The target was the phage gp6-like head-tail connector protein: MRLVTPATEEPVTVVAARRWARVDEGELDENVALCIQAAREKAEHTTGRRFITQTWAIAVKAGQRVVLHDLMPVQSVTLGGEAVDIEEGLPAEVVVPADGELRVTCGYGNAATVPAGIKMWIMQRLGYYLENRQALLHAMGSGQQLEPPRDFVDGLLDPYLIPRC

The starting binder was a nanobody, numbered sequentially along its chain: DVQLVESGGGLVQAGGSLRLSCAASGFTISDYLMYWGRQAPGKGREWVSGISYGDNKAAYASSVKGRFTISRDNAKNTLYLQMNNLKPEDTALYYCARFDLNAEDEDDVEYWGQGTQVTVSS

Computed backbone of the complex, before any changes:
């Protein structure tokens, strides 16, 4: 699938993250922004959701059933500019009426409308990343993911998890 | 204007209980992350307990978990901290705070009240 309209912001701001993690004046905003991005991407992967409104395209064939795992919550689905019926669920599904390019708009809206539990998880996770920047940079270069202690993040994302089976 | 006014502090014997209140004005507490911090004499501020907006999930510092309970009453725009089984090391000036996860200006990220004194005698 292909990104058509990207999110234009993060769920939390750099200034809020700097205060939360008690980052000193010498830390670059770009490094804080990287940690926010890493935490957000991890939360999106963990939940099967996109947080800030964005649009993706999927090449489809008539009669195809598309399961919207990594595109929840769904706002709208179009094919050739025409609305496509959405089968409600977790995840939502679409039976494609024709060949073409399915356009899926998803997310909670803007940063203000992202659920508090998700924003809190991101804030706690990025605090861990900022304390462990050397380990984070190493893991990103090796493909390893840096994981905080489980009790540090327990329960905050549970309401937003989507089963894959 | 954002204002936070704490009350309910006082002198209490070890093992006793107090309930702190934080009356908020100039904003709606259900729209923000709210928390309690404390500062003992000669020490920095310590985070005590927070409550998220939306799902009302609460978190506690390990030193107070099981003894303190944070809550809020949205109709009264008031945050509470129920403190049970108080110990002398709980002696501090207690502050409530509003935290804006989406602030664009450093001056708007965090507001603190004036605080209410809690003193626990043995």
């Amino acid at each position: 699938m292909r990104l058509v309209t990207p999110a234009t912001e993060e769920p939390v701001t750099v200034v809020a993250a700097r205060r939360w993690a008690r980052v000193d004046e010498g830390e670059l905003d770009e490094n804080v922004a990287l940690c926010i991005q890493a935490a957000r991407e991890k939360a999106e992967h963990t939940t099967g959701r996109r947080f800030i409104t964005q649009t993706w395209a999927i090449a489809v064939k008539a009669g195809q059933r598309v399961v919207l795992h990594d595109l929840m919550p769904v706002q709208s689905v179009t094919l050739g500019g025409e609305a496509v019926d959405i089968e409600e669920g977790l995840p939502a599904e679409v039976v494609v009426p024709a060949d073409g390019e399915l356009r899926v708009t998803c997310g909670y809206g803007n940063a203000a409308t992202v659920p508090a539990g998700i924003k809190m998880w991101i804030m706690q996770r990025l605090g861990y990343y900022l304390e462990n920047r050397q380990a984070l940079l190493h893991a990103m270069g090796s493909g390893q993911q840096l994981e905080p202690p489980r009790d540090f993040v327990d329960g905050l994302l549970d309401p937003y998890l989507i089963p894959r089976c | 204007d954002v204002q936070l006014v704490e009350s309910g502090g006082g002198l209490v014997q070890a093992g006793g209980s107090l309930r702190l209140s934080c009356a908020a004005s100039g904003f709606t507490i259900s729209d923000y992350l709210m928390y309690w911090g404390r500062q003992a004499p000669g020490k920095g501020r310590e985070w005590v307990s927070g409550i998220s907006y939306g799902d009302n999930k609460a978190a506690y510092a390990s030193s107070v978990k099981g003894r303190f309970t944070i809550s809020r009453d949205n109709a009264k725009n008031t945050l509470y901290l129920q403190m049970n089984n108080l110990k002398p090391e709980d002696t501090a000036l207690y502050y409530c705070a509003r935290f804006d996860l989406n602030a664009e200006d450093e001056d708007d990220v965090e507001y603190w009240g004036q605080g209410t004194q809690v003193t626990v005698s043995s």

All structures and effects on binding described here were inferred by computation, and none was observed experimentally.

The first candidate carried S52R in CDR2 and came out behind the starting design, the initial reference, in the prediction. Binder S52 had only grazed target A116 and M120, and the arginine variant could not be placed reliably. A long, charged side chain may have been hard to accommodate beside these nonpolar helix residues.

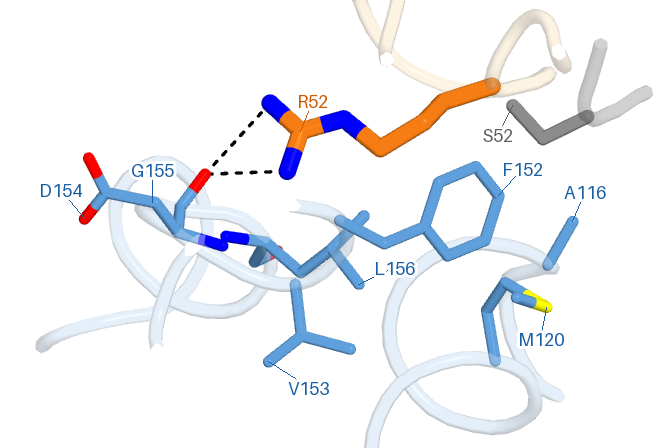
S52R is shown with the old side chain in gray, the new one in orange and target residues, including A116 and M120, in blue. In every panel, a dashed line is a polar contact in that particular model; some don't hold up in repeat predictions, and the text doesn't count them.

With E106I in CDR3, the nanobody was less likely to bind, by the model. Binder E106 had made a backbone hydrogen bond to target R19, and no dependable pose emerged after the edit. Isoleucine retains the backbone groups, so the cost perhaps came from removing a negative charge near the arginine or from altering the loop's shape.

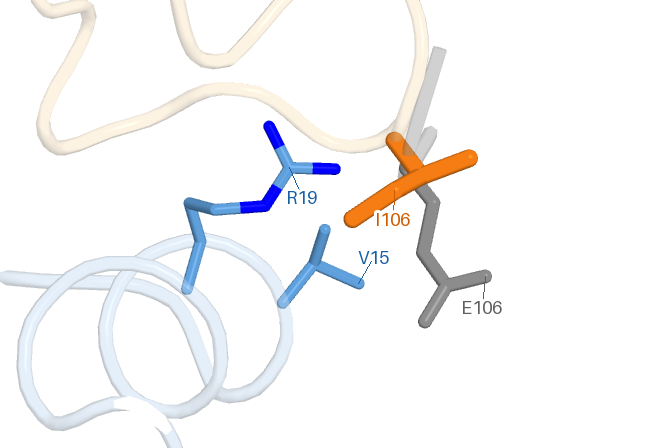
E106I is shown beside target V15 and R19.

The CDR3 edit N102V left the prediction essentially unchanged and was not kept. Binder N102 had rested against target A111 and hydrogen-bonded to target K119 and the P11 backbone. Valine gave up both bonds and lay against target A111 and A112, suggesting that nonpolar contact could roughly make up for them.

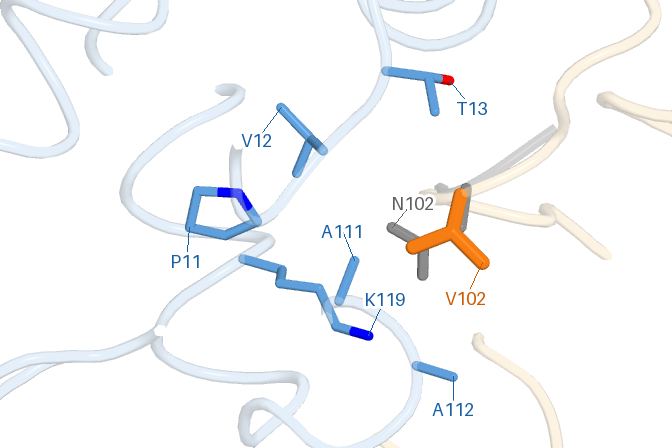
N102V is shown with target P11, A111, A112 and K119.

K57P, in CDR2, put the next candidate behind the reference in the prediction. The binder's lysine had made only glancing contact with target G155, and the proline variant's placement was uncertain. So little contact did not explain the result, although proline may have constrained the backbone unfavorably.

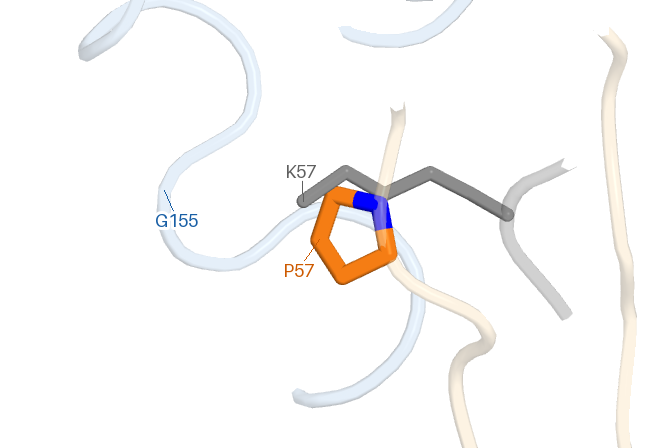
K57P is shown next to target G155.

By the model, E110L in CDR3 made binding less likely. Binder E110 had formed a salt bridge with target R19, which leucine cannot supply. The variant gave no trustworthy pose, but loss of that charge pair was a plausible cause.

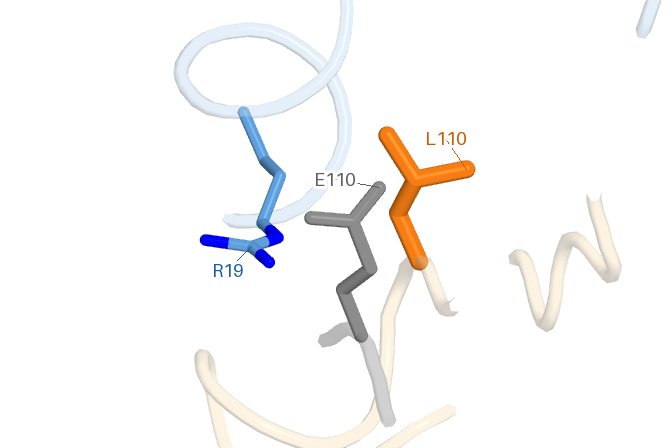
E110L is shown with target R19.

The candidate bearing L101P in CDR3 came out ahead in the prediction and became the reference. Binder L101 had lain against target K119 and M123 and shared a backbone-to-backbone hydrogen bond with target T13. Proline preserved all of this and added contact with target V12, while neighboring binder N102 settled against target K119. The ring, which restricts backbone rotation, may have held the loop in a shape suited to this surface while still offering nonpolar contact.

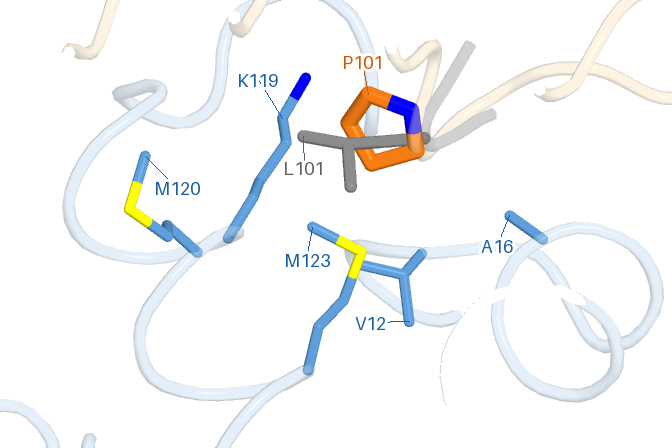
L101P is shown among target V12, A16, K119, M120 and M123.

On the P101 background, E110W in CDR3 was far less likely to bind, by the model. In this reference, binder E110 leaned against target R19, whereas the tryptophan variant had no well-defined pose. Together with E110L, the result suggested that a hydrophobic side chain was a poor substitute for an acid beside this arginine.

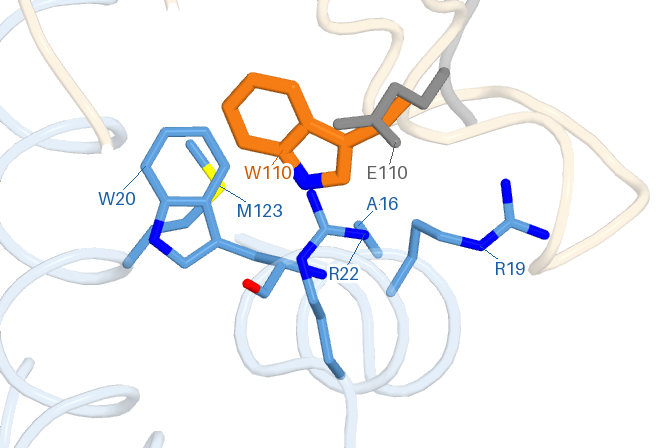
E110W is laid onto the earlier design's pose, near target R19, W20 and R22.

E104L, also in CDR3, fell behind the reference in the prediction. Binder E104 had only brushed target V15, and leucine remained marginal, skimming target T13 and V15. Elsewhere, binder R45 gained a backbone hydrogen bond to target R22, but packing was lost between binder P101 and target M123 and between binder N102 and target K119. The edit appeared to disturb the loop while burying little new surface.

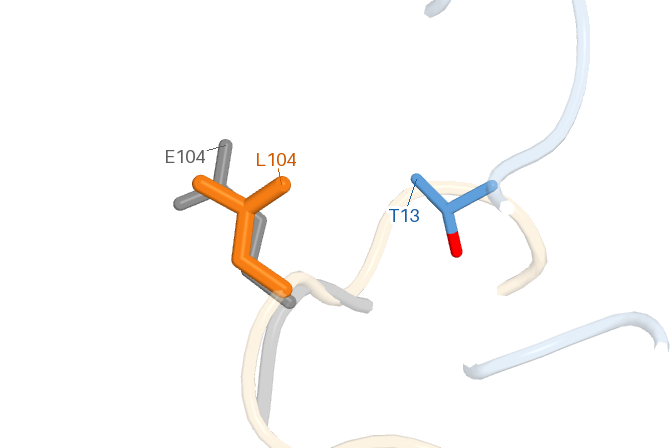
E104L is shown beside target T13.

Tryptophan at the same position, E104W, came out far behind in the prediction. The glutamate's light touch on target V15 gave way to a complex that could not be modelled with confidence. Direct contacts explained little, but both edits were consistent with an exposed position that preferred a charged, well-solvated residue.

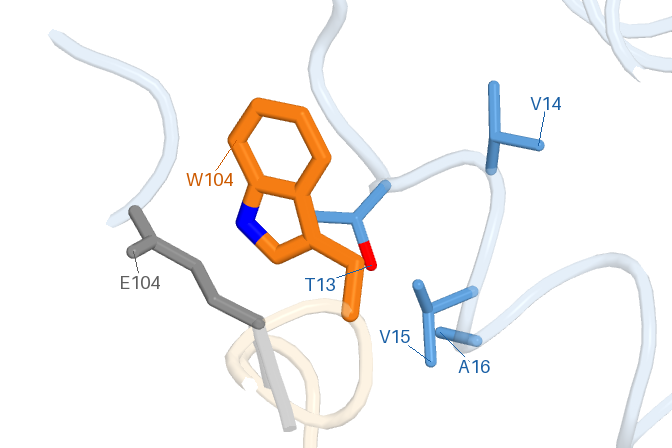
E104W is superimposed on the earlier design's pose, with target T13 through A16.

The CDR3 edit V109R made the nanobody much less likely to bind, by the model. Binder V109 had nestled against target V15, A16 and R19, and no reliable arrangement was found for its replacement. Arginine probably fitted this small, largely nonpolar patch poorly and would have brought a positive charge close to target R19.

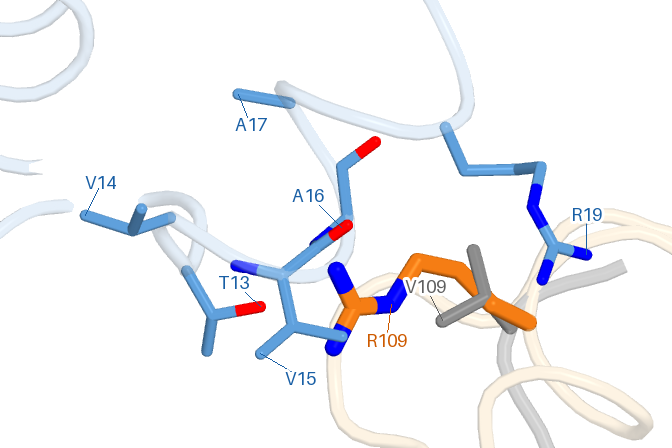
V109R is overlaid on the earlier design's pose, near target V15, A16 and R19.

With K57L in CDR2, the candidate came out far ahead in the prediction and became the reference, now carrying both L57 and P101. In the previous reference, binder K57 had rested on target P159. Leucine kept that contact and also reached target L156. Its branched hydrocarbon side chain likely matched this leucine and proline patch better than lysine, whose charged tip is costly to remove from water.

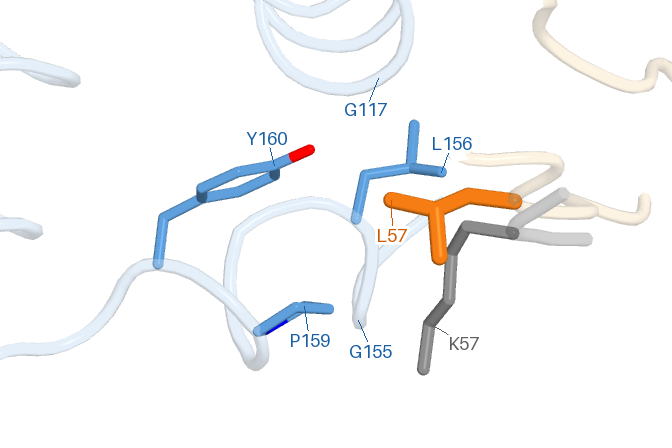
K57L is shown with target G155, L156, P159 and Y160.

N102Q in CDR3 ran about level with the new reference in the prediction and was not carried forward. Like asparagine, glutamine contacted target A111 and hydrogen-bonded to target K119. It added target A112 but lost the packing against K119 and the bond to the target P11 backbone, and the salt bridge between binder K65 and target D154 also disappeared. As with valine, position 102 seemed able to trade one set of contacts for another.

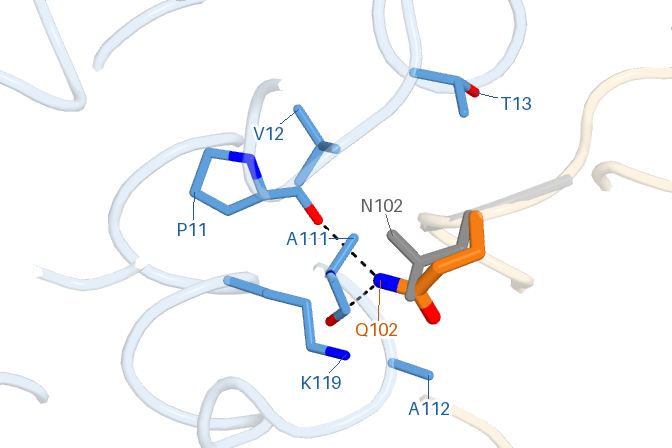
N102Q is shown among target P11, A111, A112 and K119.

Binding was far less likely, by the model, after D55Y in CDR2. Binder D55 had hydrogen-bonded to target Y160 and the backbone of target G117. Tyrosine replaced those bonds with packing against target P159 and Y160. Binder L33 gained contact with target A116, but binder Y53 lost its hydrogen bond to target K119. The site apparently needed a short hydrogen-bond acceptor more than extra aromatic surface.

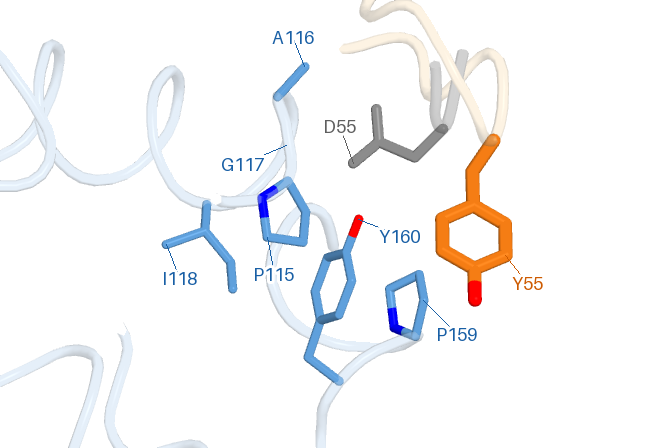
D55Y is shown with target G117, P159 and Y160.

The nearby CDR2 edit Y53W left its candidate far behind the reference in the prediction. Binder Y53 had sat against target A116 and hydrogen-bonded to target K119. Tryptophan touched both residues but made no such bond, and binder L33 picked up contact with target W20. The tyrosine hydroxyl may have been the important feature, since it can accept a hydrogen bond from lysine and the indole NH cannot.

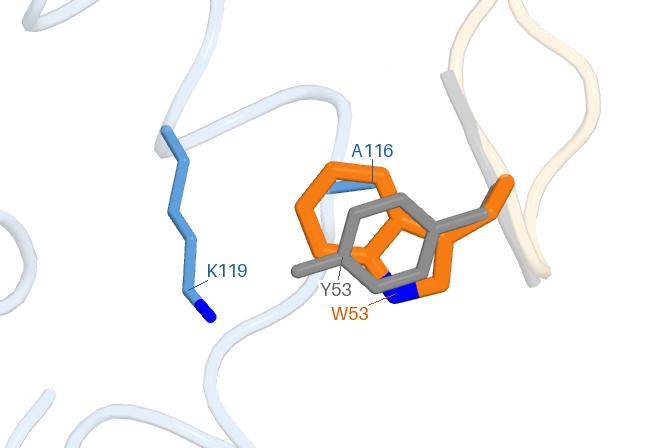
Y53W is shown beside target A116 and K119.

A candidate with I51W in CDR2 was much less likely to bind, by the model. Both isoleucine and tryptophan scarcely reached target M120, and the changes lay elsewhere. Binder Y53 lost its hydrogen bond to target K119, binder K65 its salt bridge with target D154, and binder E110 its contact with target R19. These scattered losses suggested that the larger ring altered the nanobody's own packing or its seating on the target.

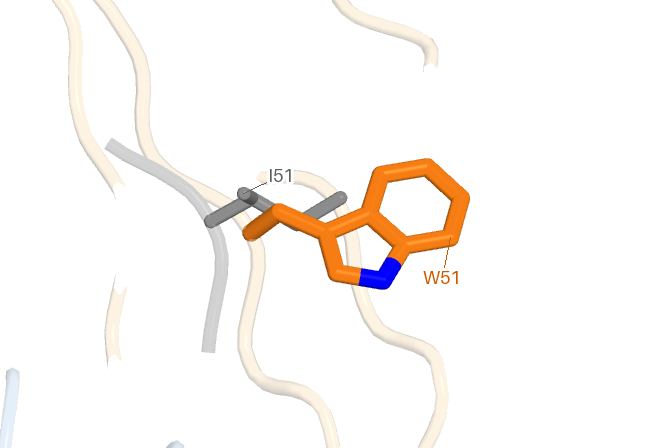
I51W is shown with no target residue close enough to be drawn.

L57F in CDR2 finished far behind the reference in the prediction. Phenylalanine met target L156 and P159, just as leucine had. However, binder D55 lost its bond to the target G117 backbone, binder K65 its salt bridge with target D154, and binder F99 its contact with target R19. Hydrophobicity alone thus seemed insufficient at position 57, where the larger, flat ring may have displaced other parts of the interface.

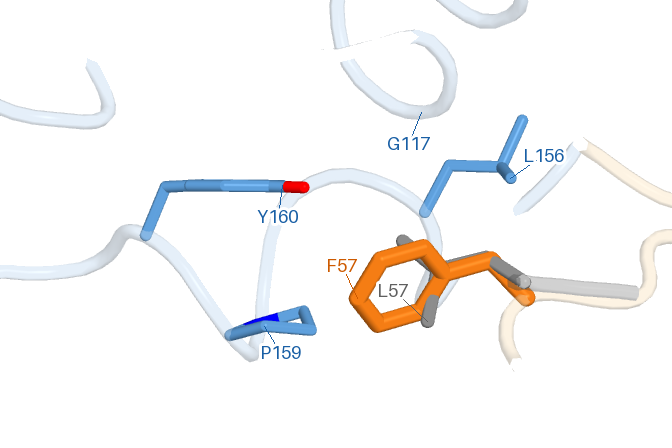
L57F is shown with target G117, L156, P159 and Y160.

The best design overall combined K57L and L101P, had a confidently modelled interface, and came out far ahead of the start in the prediction. Its sequence was: DVQLVESGGGLVQAGGSLRLSCAASGFTISDYLMYWGRQAPGKGREWVSGISYGDNLAAYASSVKGRFTISRDNAKNTLYLQMNNLKPEDTALYYCARFDPNAEDEDDVEYWGQGTQVTVSS

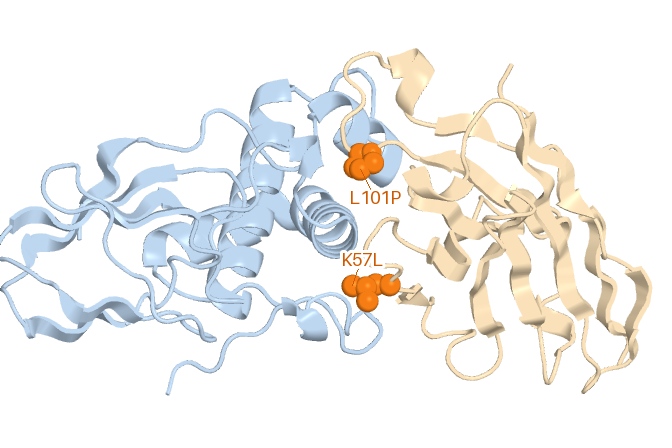
The whole final complex is shown with the target in pale blue, the binder in pale orange and the side chains changed by K57L and L101P as orange spheres.

The predictions favored a binder that met this target's nonpolar patches with side chains of modest size. These were leucine at 57 against target L156 and P159, proline at 101 against target V12, K119 and M123, and valine at 109 against target V15, A16 and R19. Binder Y35, W47 and F99 contacted target W20, and binder L33 met target M120, although none of these positions was edited.

Around those patches, the predictions favored specific polar partners: binder Y53 for target K119, and binder D55 for target Y160 and the G117 backbone. They also favored acids at binder 106 and 110, which in the final model formed salt bridges with target R19 and R22, respectively. Binder position 102 was tolerant, with asparagine, valine and glutamine faring alike.

By the model, the changes to avoid in the binder were hydrophobic replacements for the acids at 55, 104, 106 and 110, arginine at 52 or 109, and proline at 57. Every edit to a larger aromatic side chain made predicted binding much less likely, even at positions 51 and 104, which hardly reached the target.